Scientist: The target is a DUF4258 domain-containing protein from Lysinibacillus: MFMKKQNKHMQSEWDKELEEIKKCVKQGNVLSSHILDRLEERGISIMDLVAAILQGEIVEGYDVAQYPNYRNPNMIRNLIGMDTQGRKLKIGVAIEFNGTQLIVRNLTTVFDVSSKVEYLVG

The starting nanobody, numbered sequentially along its chain, is: QWQLVESGGGLVQAGGSLRLSCTASGFTVSDATFGWYRQTAGNEREWVAFILRNGLLYYADSVKGRFTISRDNAKNTVYLQMNSLKPEDTAVYYCAAQRRGTGKVSWGQGTPVTVSS

A model of the two together, with the target as the first chain:
């Protein structure tokens, strides 16, 4: 039976996934979409997202079958990291595996969680 | 108005060095986070290095140890020192700036770098 939230045994696997997510971000893969224009209007830039992901940790994760009320066809990983302005951002990343290769499909959510992140990260 | 002007690109042999400059006008470089990005034909821009307002530095893994970002407040200029250049570093390099309190990024026009084998 899978737990929906933090599991210390899963953290080592998430740390491996995080390194692959960072590789995708360094290649520009997730940062080219029109969603970035909407985020810039909210005061969150492409530079903020890159910094937060590269400094971040996966704090929460959902596999395809773990959340019956989730409609996303991909695995979800929620990262928390510090952006260029000193804010803590919670970033939802949809991932999938093509064989052994991790692919980042898109960013699902971005929230400023500076007032709450300590309770969520532990 | 706020402008970023890049310079220093060119043709260089593998193993060589170049220094890119990004000179700002209309604002003080210490009031903004700066980054260098690069783009090859048919691909999306990828980040290379950031320097935050507080001086913290970040590098892409592909350039760490070879490239150095720095800031000279007296000249209002941000630099990218590129050492041990490889053919895969060939790209148009862009300077980018984000001023405090805004999500808007200002971009320079780009400066091409070609590294020949």
């Amino acid at each position: 039976m899978f737990m929906k939230k933090q599991n210390k045994h899963m953290q080592s696997e998430w740390d491996k996934e995080l390194e692959e997510i960072k590789k995708c971000v360094k290649q520009g893969n997730v940062l080219s979409s029109h969603i970035l224009d909407r985020l810039e209007e909210r005061g969150i830039s492409i530079m903020d997202l890159v910094a937060a992901i590269l400094q971040g940790e996966i704090v929460e994760g959902y596999d395809v079958a773990q959340y019956p009320n989730y409609r996303n066809p991909n695995m979800i990983r929620n990262l928390i990291g510090m952006d260029t302005q000193g804010r803590k951002l919670k970033i939802g990343v949809a991932i999938e595996f093509n064989g052994t290769q991790l692919i980042v499909r898109n960013l699902t959510t971005v929230f400023d969680v500076s007032s709450k992140v300590e309770y969520l990260v532990g | 108005q706020w402008q970023l002007v890049e310079s220093g690109g060119g043709l260089v042999q593998a193993g060589g060095s170049l220094r890119l400059s990004c000179t700002a006008s209309g604002f003080t470089v210490s009031d903004a986070t700066f980054g260098w990005y690069r783009q090859t034909a048919g691909n999306e821009r990828e980040w290379v290095a950031f320097i935050l307002r507080n001086g913290l530095l970040y590098y892409a893994d592909s350039v760490k140890g070879r490239f150095t970002i720095s800031r000279d407040n007296a000249k209002n200029t941000v630099y990218l020192q590129m050492n041990s250049l490889k053919p895969e570093d060939t790209a148009v390099y862009y300077c980018a700036a984000q001023r405090r309190g805004t999500g808007k990024v200002s971009w320079g026009q780009g400066t091409p770098v070609t590294v020949s084998s």

How does it sit?

Colleague: All structures and outcomes here are computed, not measured. Binder W47, F50 and V105 cover a hydrophobic patch formed by target M47, V50 and L54. Binder Q98 hydrogen-bonds to target S45, D48 and T84, while binder D61 forms a salt bridge with target K26.

Scientist: What happens with F34→W + V105→T in the binder?

Colleague: Predicted binding is much weaker. Binder F34 grazed target M47 and V105 rested against it. The variant has no reliable placement, so neither swap can be singled out.

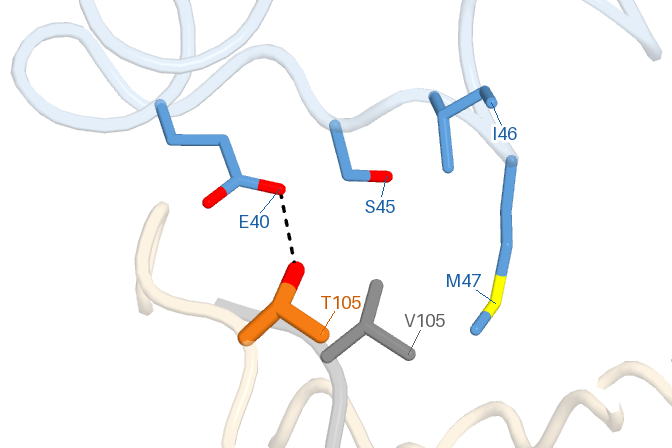
V105→T near target S45, I46 and M47, with the old side chain gray, the new orange and target residues blue. Throughout, dashed lines are the polar contacts of just the one model drawn; the discussion ignores those that don't recur across predictions.

Scientist: And L52→Q + G103→M?

Colleague: This is predicted to be severely damaging, with no dependable pose. Binder L52 lay against target T84, and G103 skimmed target E40 and G43 through S45, where methionine may not fit.

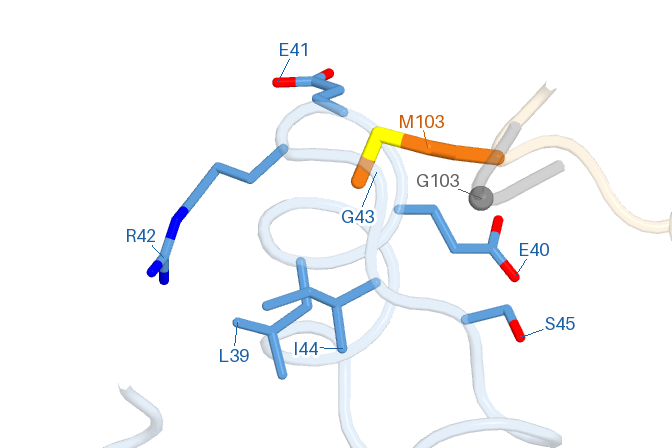
G103→M, overlaid on the earlier pose, beside target L39 through S45.

Scientist: What about T33→K + G103→R?

Colleague: Predicted affinity is far lower. Binder T33 touched target T84. Both swaps put long, positive side chains near the target, so crowding is plausible, though the new arrangement is uncertain.

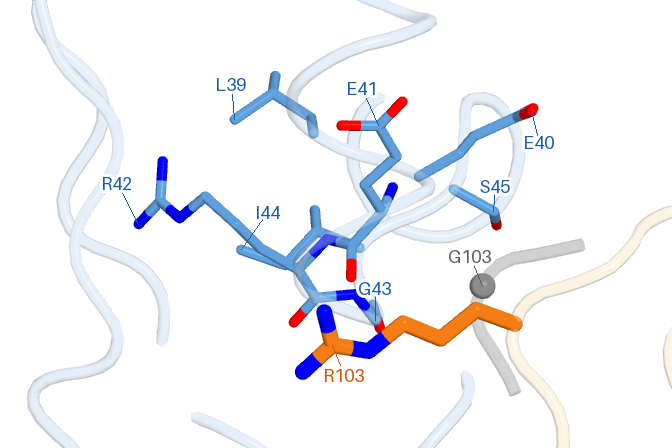
G103→R, overlaid on the earlier pose, beside target L39 through S45.

Scientist: How does R100→L + V105→E fare?

Colleague: It is expected to enhance affinity and becomes the working design. Binder R100 had no lasting contact, whereas L100 rests on target Q85. Binder E105 keeps valine's contact with target M47 and adds hydrogen bonds to target S45 and the backbone of I46 and M47. A carboxylate probably suits the exposed amides at this helix's start, although either swap could contribute.

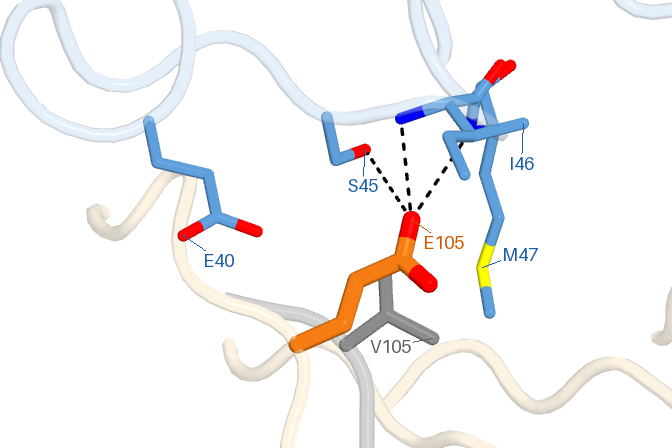
V105→E with target E40, S45, I46 and M47.

Scientist: From there, T33→M + T102→L + G103→E?

Colleague: That step is predicted to be strongly deleterious, leaving no clear pose. Binder T33 lay on target M47, and the T102 backbone bonded to target Q85. Neutral, positive and negative replacements of binder G103 all accompany losses, suggesting limited room, but none is tested alone.

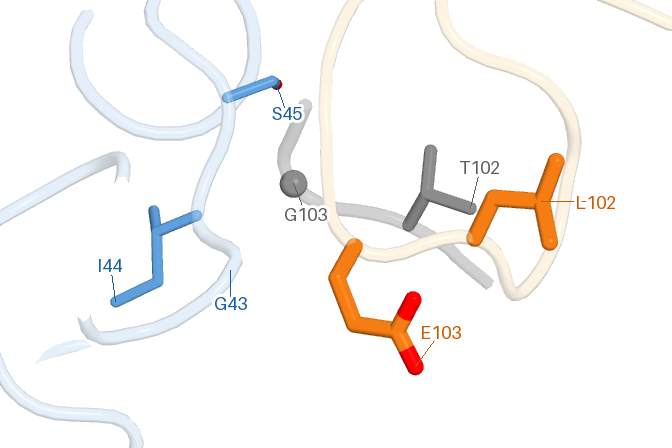
G103→E + T102→L near target G43, I44 and S45.

Scientist: And F34→V + Q98→H + T102→Q?

Colleague: These are expected to reduce affinity sharply. Histidine may be unable to reproduce binder Q98's hydrogen bonds to target S45, D48 and T84, but there is no trustworthy structure to check.

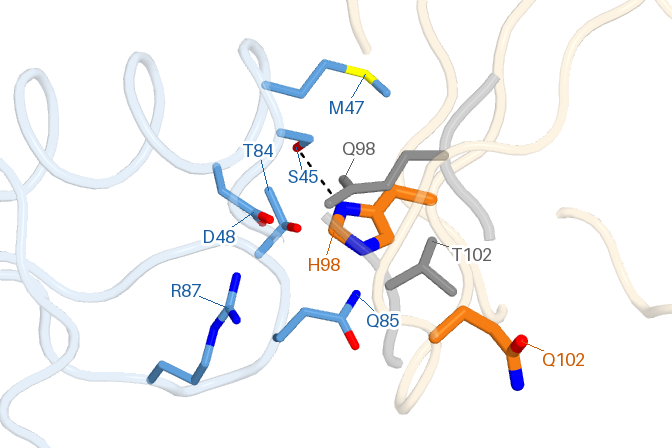
Q98→H + T102→Q near target S45, D48, T84 and Q85.

Scientist: What does Q98→Y + G101→Y do?

Colleague: Predicted binding is far weaker, and the pose is unresolved. Bulky rings might disturb both binder Q98's polar network and the G101 backbone's hydrogen bond to target Q85.

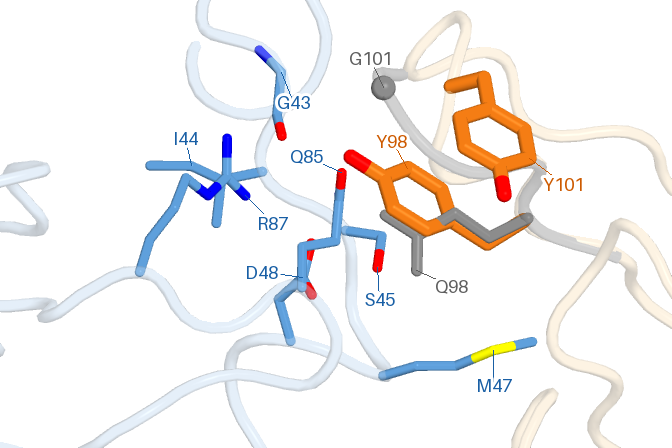
Q98→Y + G101→Y, overlaid on the earlier pose, near target S45, D48 and Q85.

Scientist: And F50→L + Y58→Q?

Colleague: The pair is predicted to be highly damaging. Binder F50 covered target M47 and V50, while Y58 lay on target A51 and L54 and hydrogen-bonded to Q55. No reliable pose emerges, perhaps because this helix face needs broad rings.

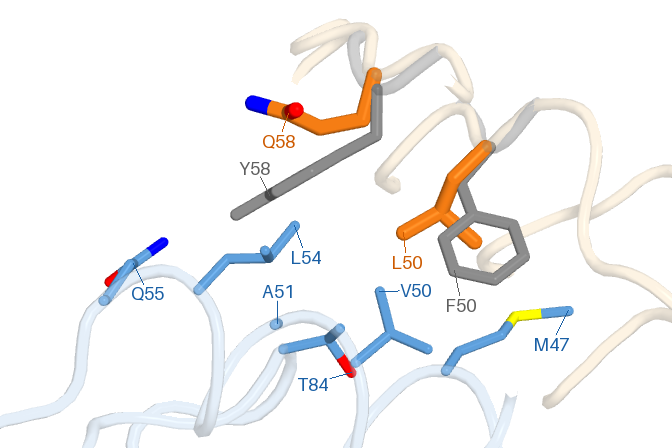
F50→L + Y58→Q, overlaid on the earlier pose, near target M47, V50, A51, L54 and Q55.

Scientist: What about D31→T + Y58→F + Q98→R?

Colleague: This is predicted to be advantageous, and all three swaps carry forward. Binder R98 keeps the hydrogen bond to target S45, reaches the G43 backbone and forms a salt bridge with D48, which may outweigh having positive target R87 nearby. Binder F58 loses the hydrogen bond to target Q55 but lies against A51, L54 and Q55. Binder position 31 makes no persistent contact either way.

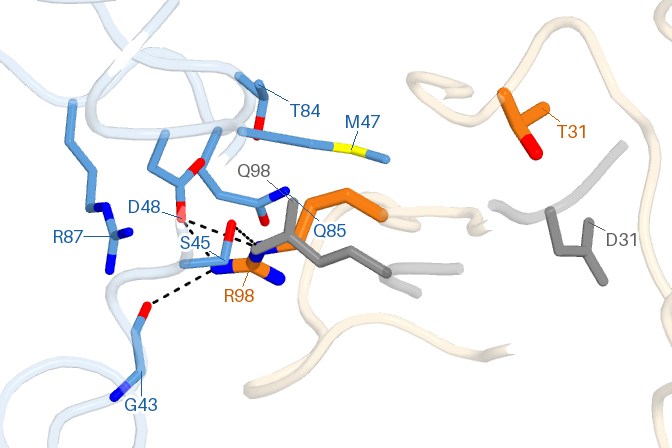
Q98→R + D31→T, with target G43, S45, D48, Q85 and R87.

Scientist: Then G101→S + E105→F?

Colleague: Predicted affinity is much lower, with no settled placement. Phenylalanine cannot make binder E105's hydrogen bonds to target S45 and M47, and serine might bend the loop away from target Q85.

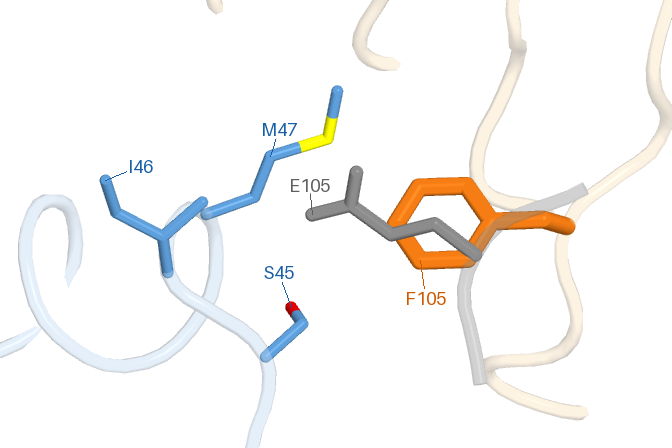
E105→F beside target S45, I46 and M47.

Scientist: How about T33→S + R98→L?

Colleague: It is predicted to be very deleterious. Binder L98 touches target S45 and M47 but loses arginine's hydrogen bonds and salt bridge. Binder S33 only brushes target M47 and T84, where threonine sat snugly. Both losses probably matter.

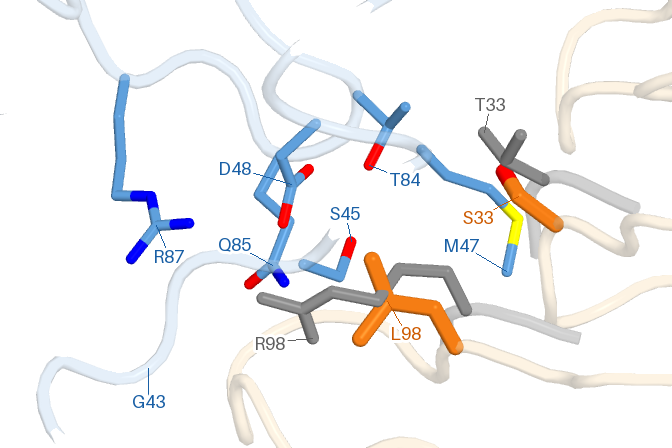
R98→L + T33→S near target S45, M47, D48 and T84.

Scientist: And L56→K + K104→R?

Colleague: Predicted binding is stronger, so both join the working design. Binder K56 rests on target Q55 as leucine did, and R104 grazes target E41 as well as the E40 that lysine brushed. These contacts hardly explain the gain.

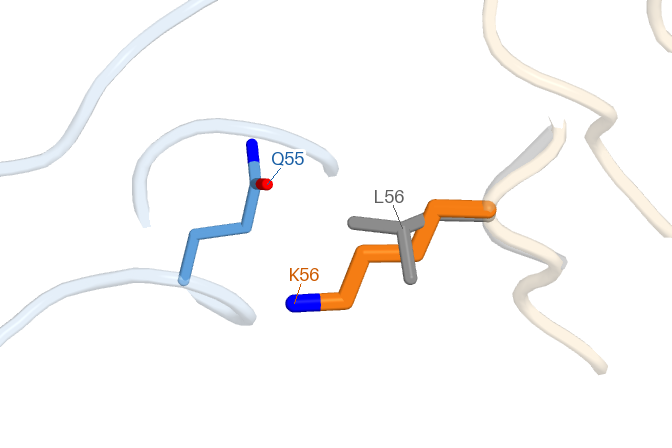
L56→K beside target Q55.

Scientist: What comes of R98→L + E105→T?

Colleague: It is expected to reduce affinity greatly, and the pose is uncertain. Leucine cannot pair with target D48, and threonine is probably too short to replace glutamate's bonds to target S45 and M47.

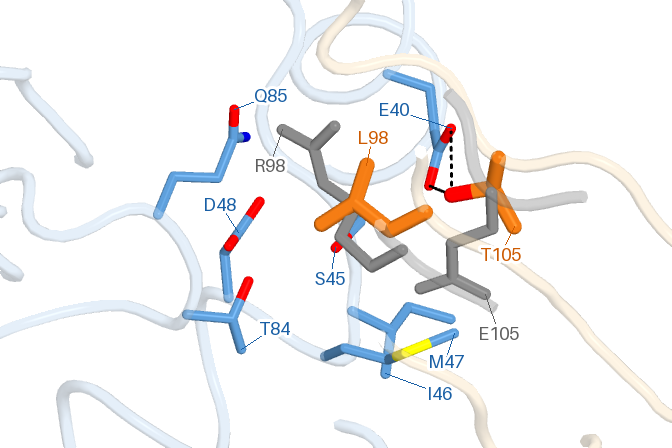
R98→L + E105→T near target S45, M47 and D48.

Scientist: And R98→Y + L100→N + E105→L?

Colleague: This step is predicted to be heavily damaging, with no credible pose. It removes both charged binder side chains around target S45 and the leucine against target Q85, so the causes cannot be separated.

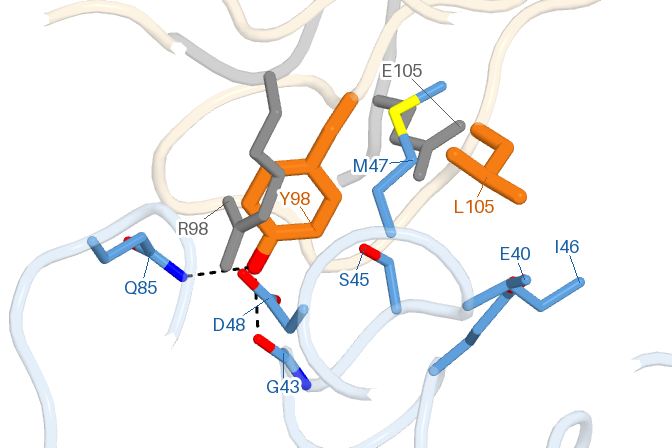
R98→Y + E105→L near target S45, M47, D48 and Q85.

Scientist: What about L52→V + L100→V?

Colleague: Predicted affinity is lower. Binder position 52 trades a faint contact with target Q55 for packing against T84, but binder V100 scarcely reaches target Q85. Hydrogen bonds from binder R99 and G101 to target Q85 disappear, as does binder R53's to target T84. Leucine at 100 may help position its loop.

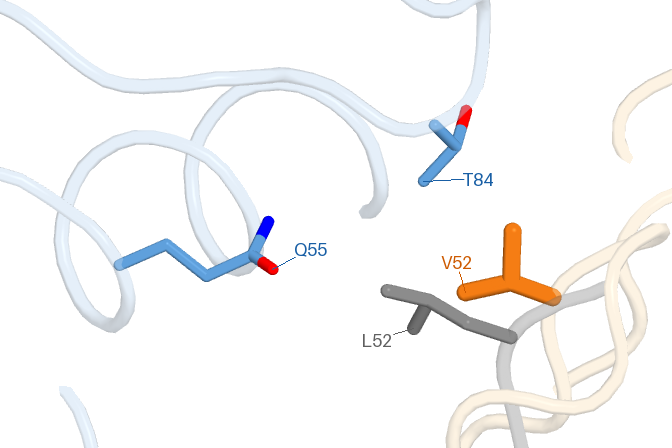
L52→V with target Q55 and T84.

Scientist: And F58→I + L100→H?

Colleague: Predicted binding is much weaker. Binder I58 keeps target L54 but loses A51 and Q55, and binder H100 only skims target Q85. Binder W47 also loses its hold on target V25 and L54, suggesting wider loosening.

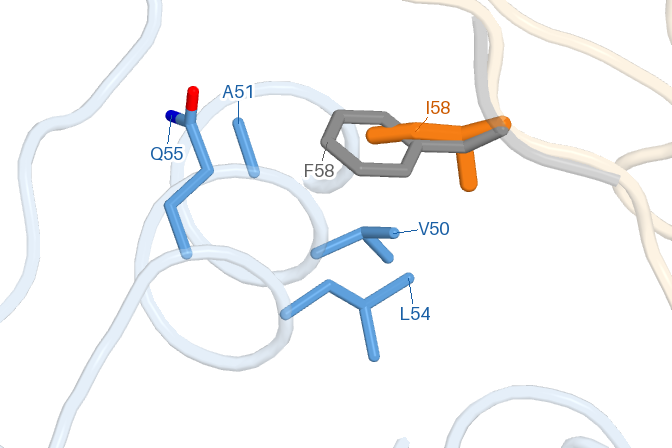
F58→I near target V50, A51, L54 and Q55.

Scientist: Which design comes out best overall?

Colleague: The one carrying D31→T + L56→K + Y58→F + Q98→R + R100→L + K104→R + V105→E. Its interface is confidently modelled, and predicted binding is far stronger than at the start. Its sequence is: QWQLVESGGGLVQAGGSLRLSCTASGFTVSTATFGWYRQTAGNEREWVAFILRNGKLFYADSVKGRFTISRDNAKNTVYLQMNSLKPEDTAVYYCAARRLGTGRESWGQGTPVTVSS

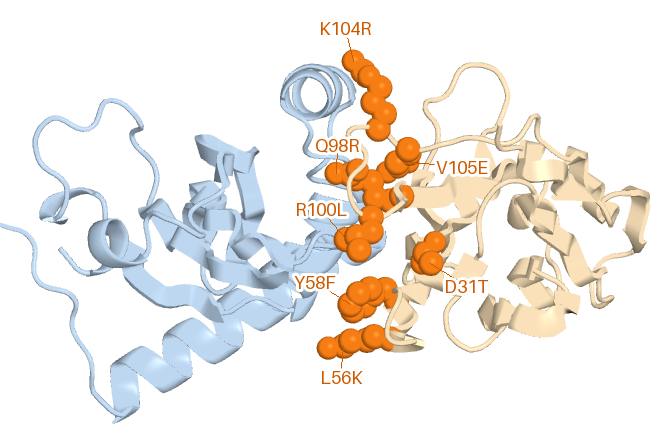
The final complex, with the target pale blue, the binder pale orange and the changed side chains as orange spheres.

Scientist: So what does this target want from a binder?

Colleague: The predictions favor aromatic side chains at binder 37, 47, 50 and 58, covering the target helix from I46 to Q55. Beside them, they favor arginine at 98 to pair with target D48, glutamate at 105 for target S45 and the M47 backbone, and leucine at 100 against target Q85. They argue for keeping binder T33, G101 and G103, and against removing the rings at 50 and 58 or putting leucine or aromatics at 98 and 105. Because every swap comes with others, each single-position preference remains an inference.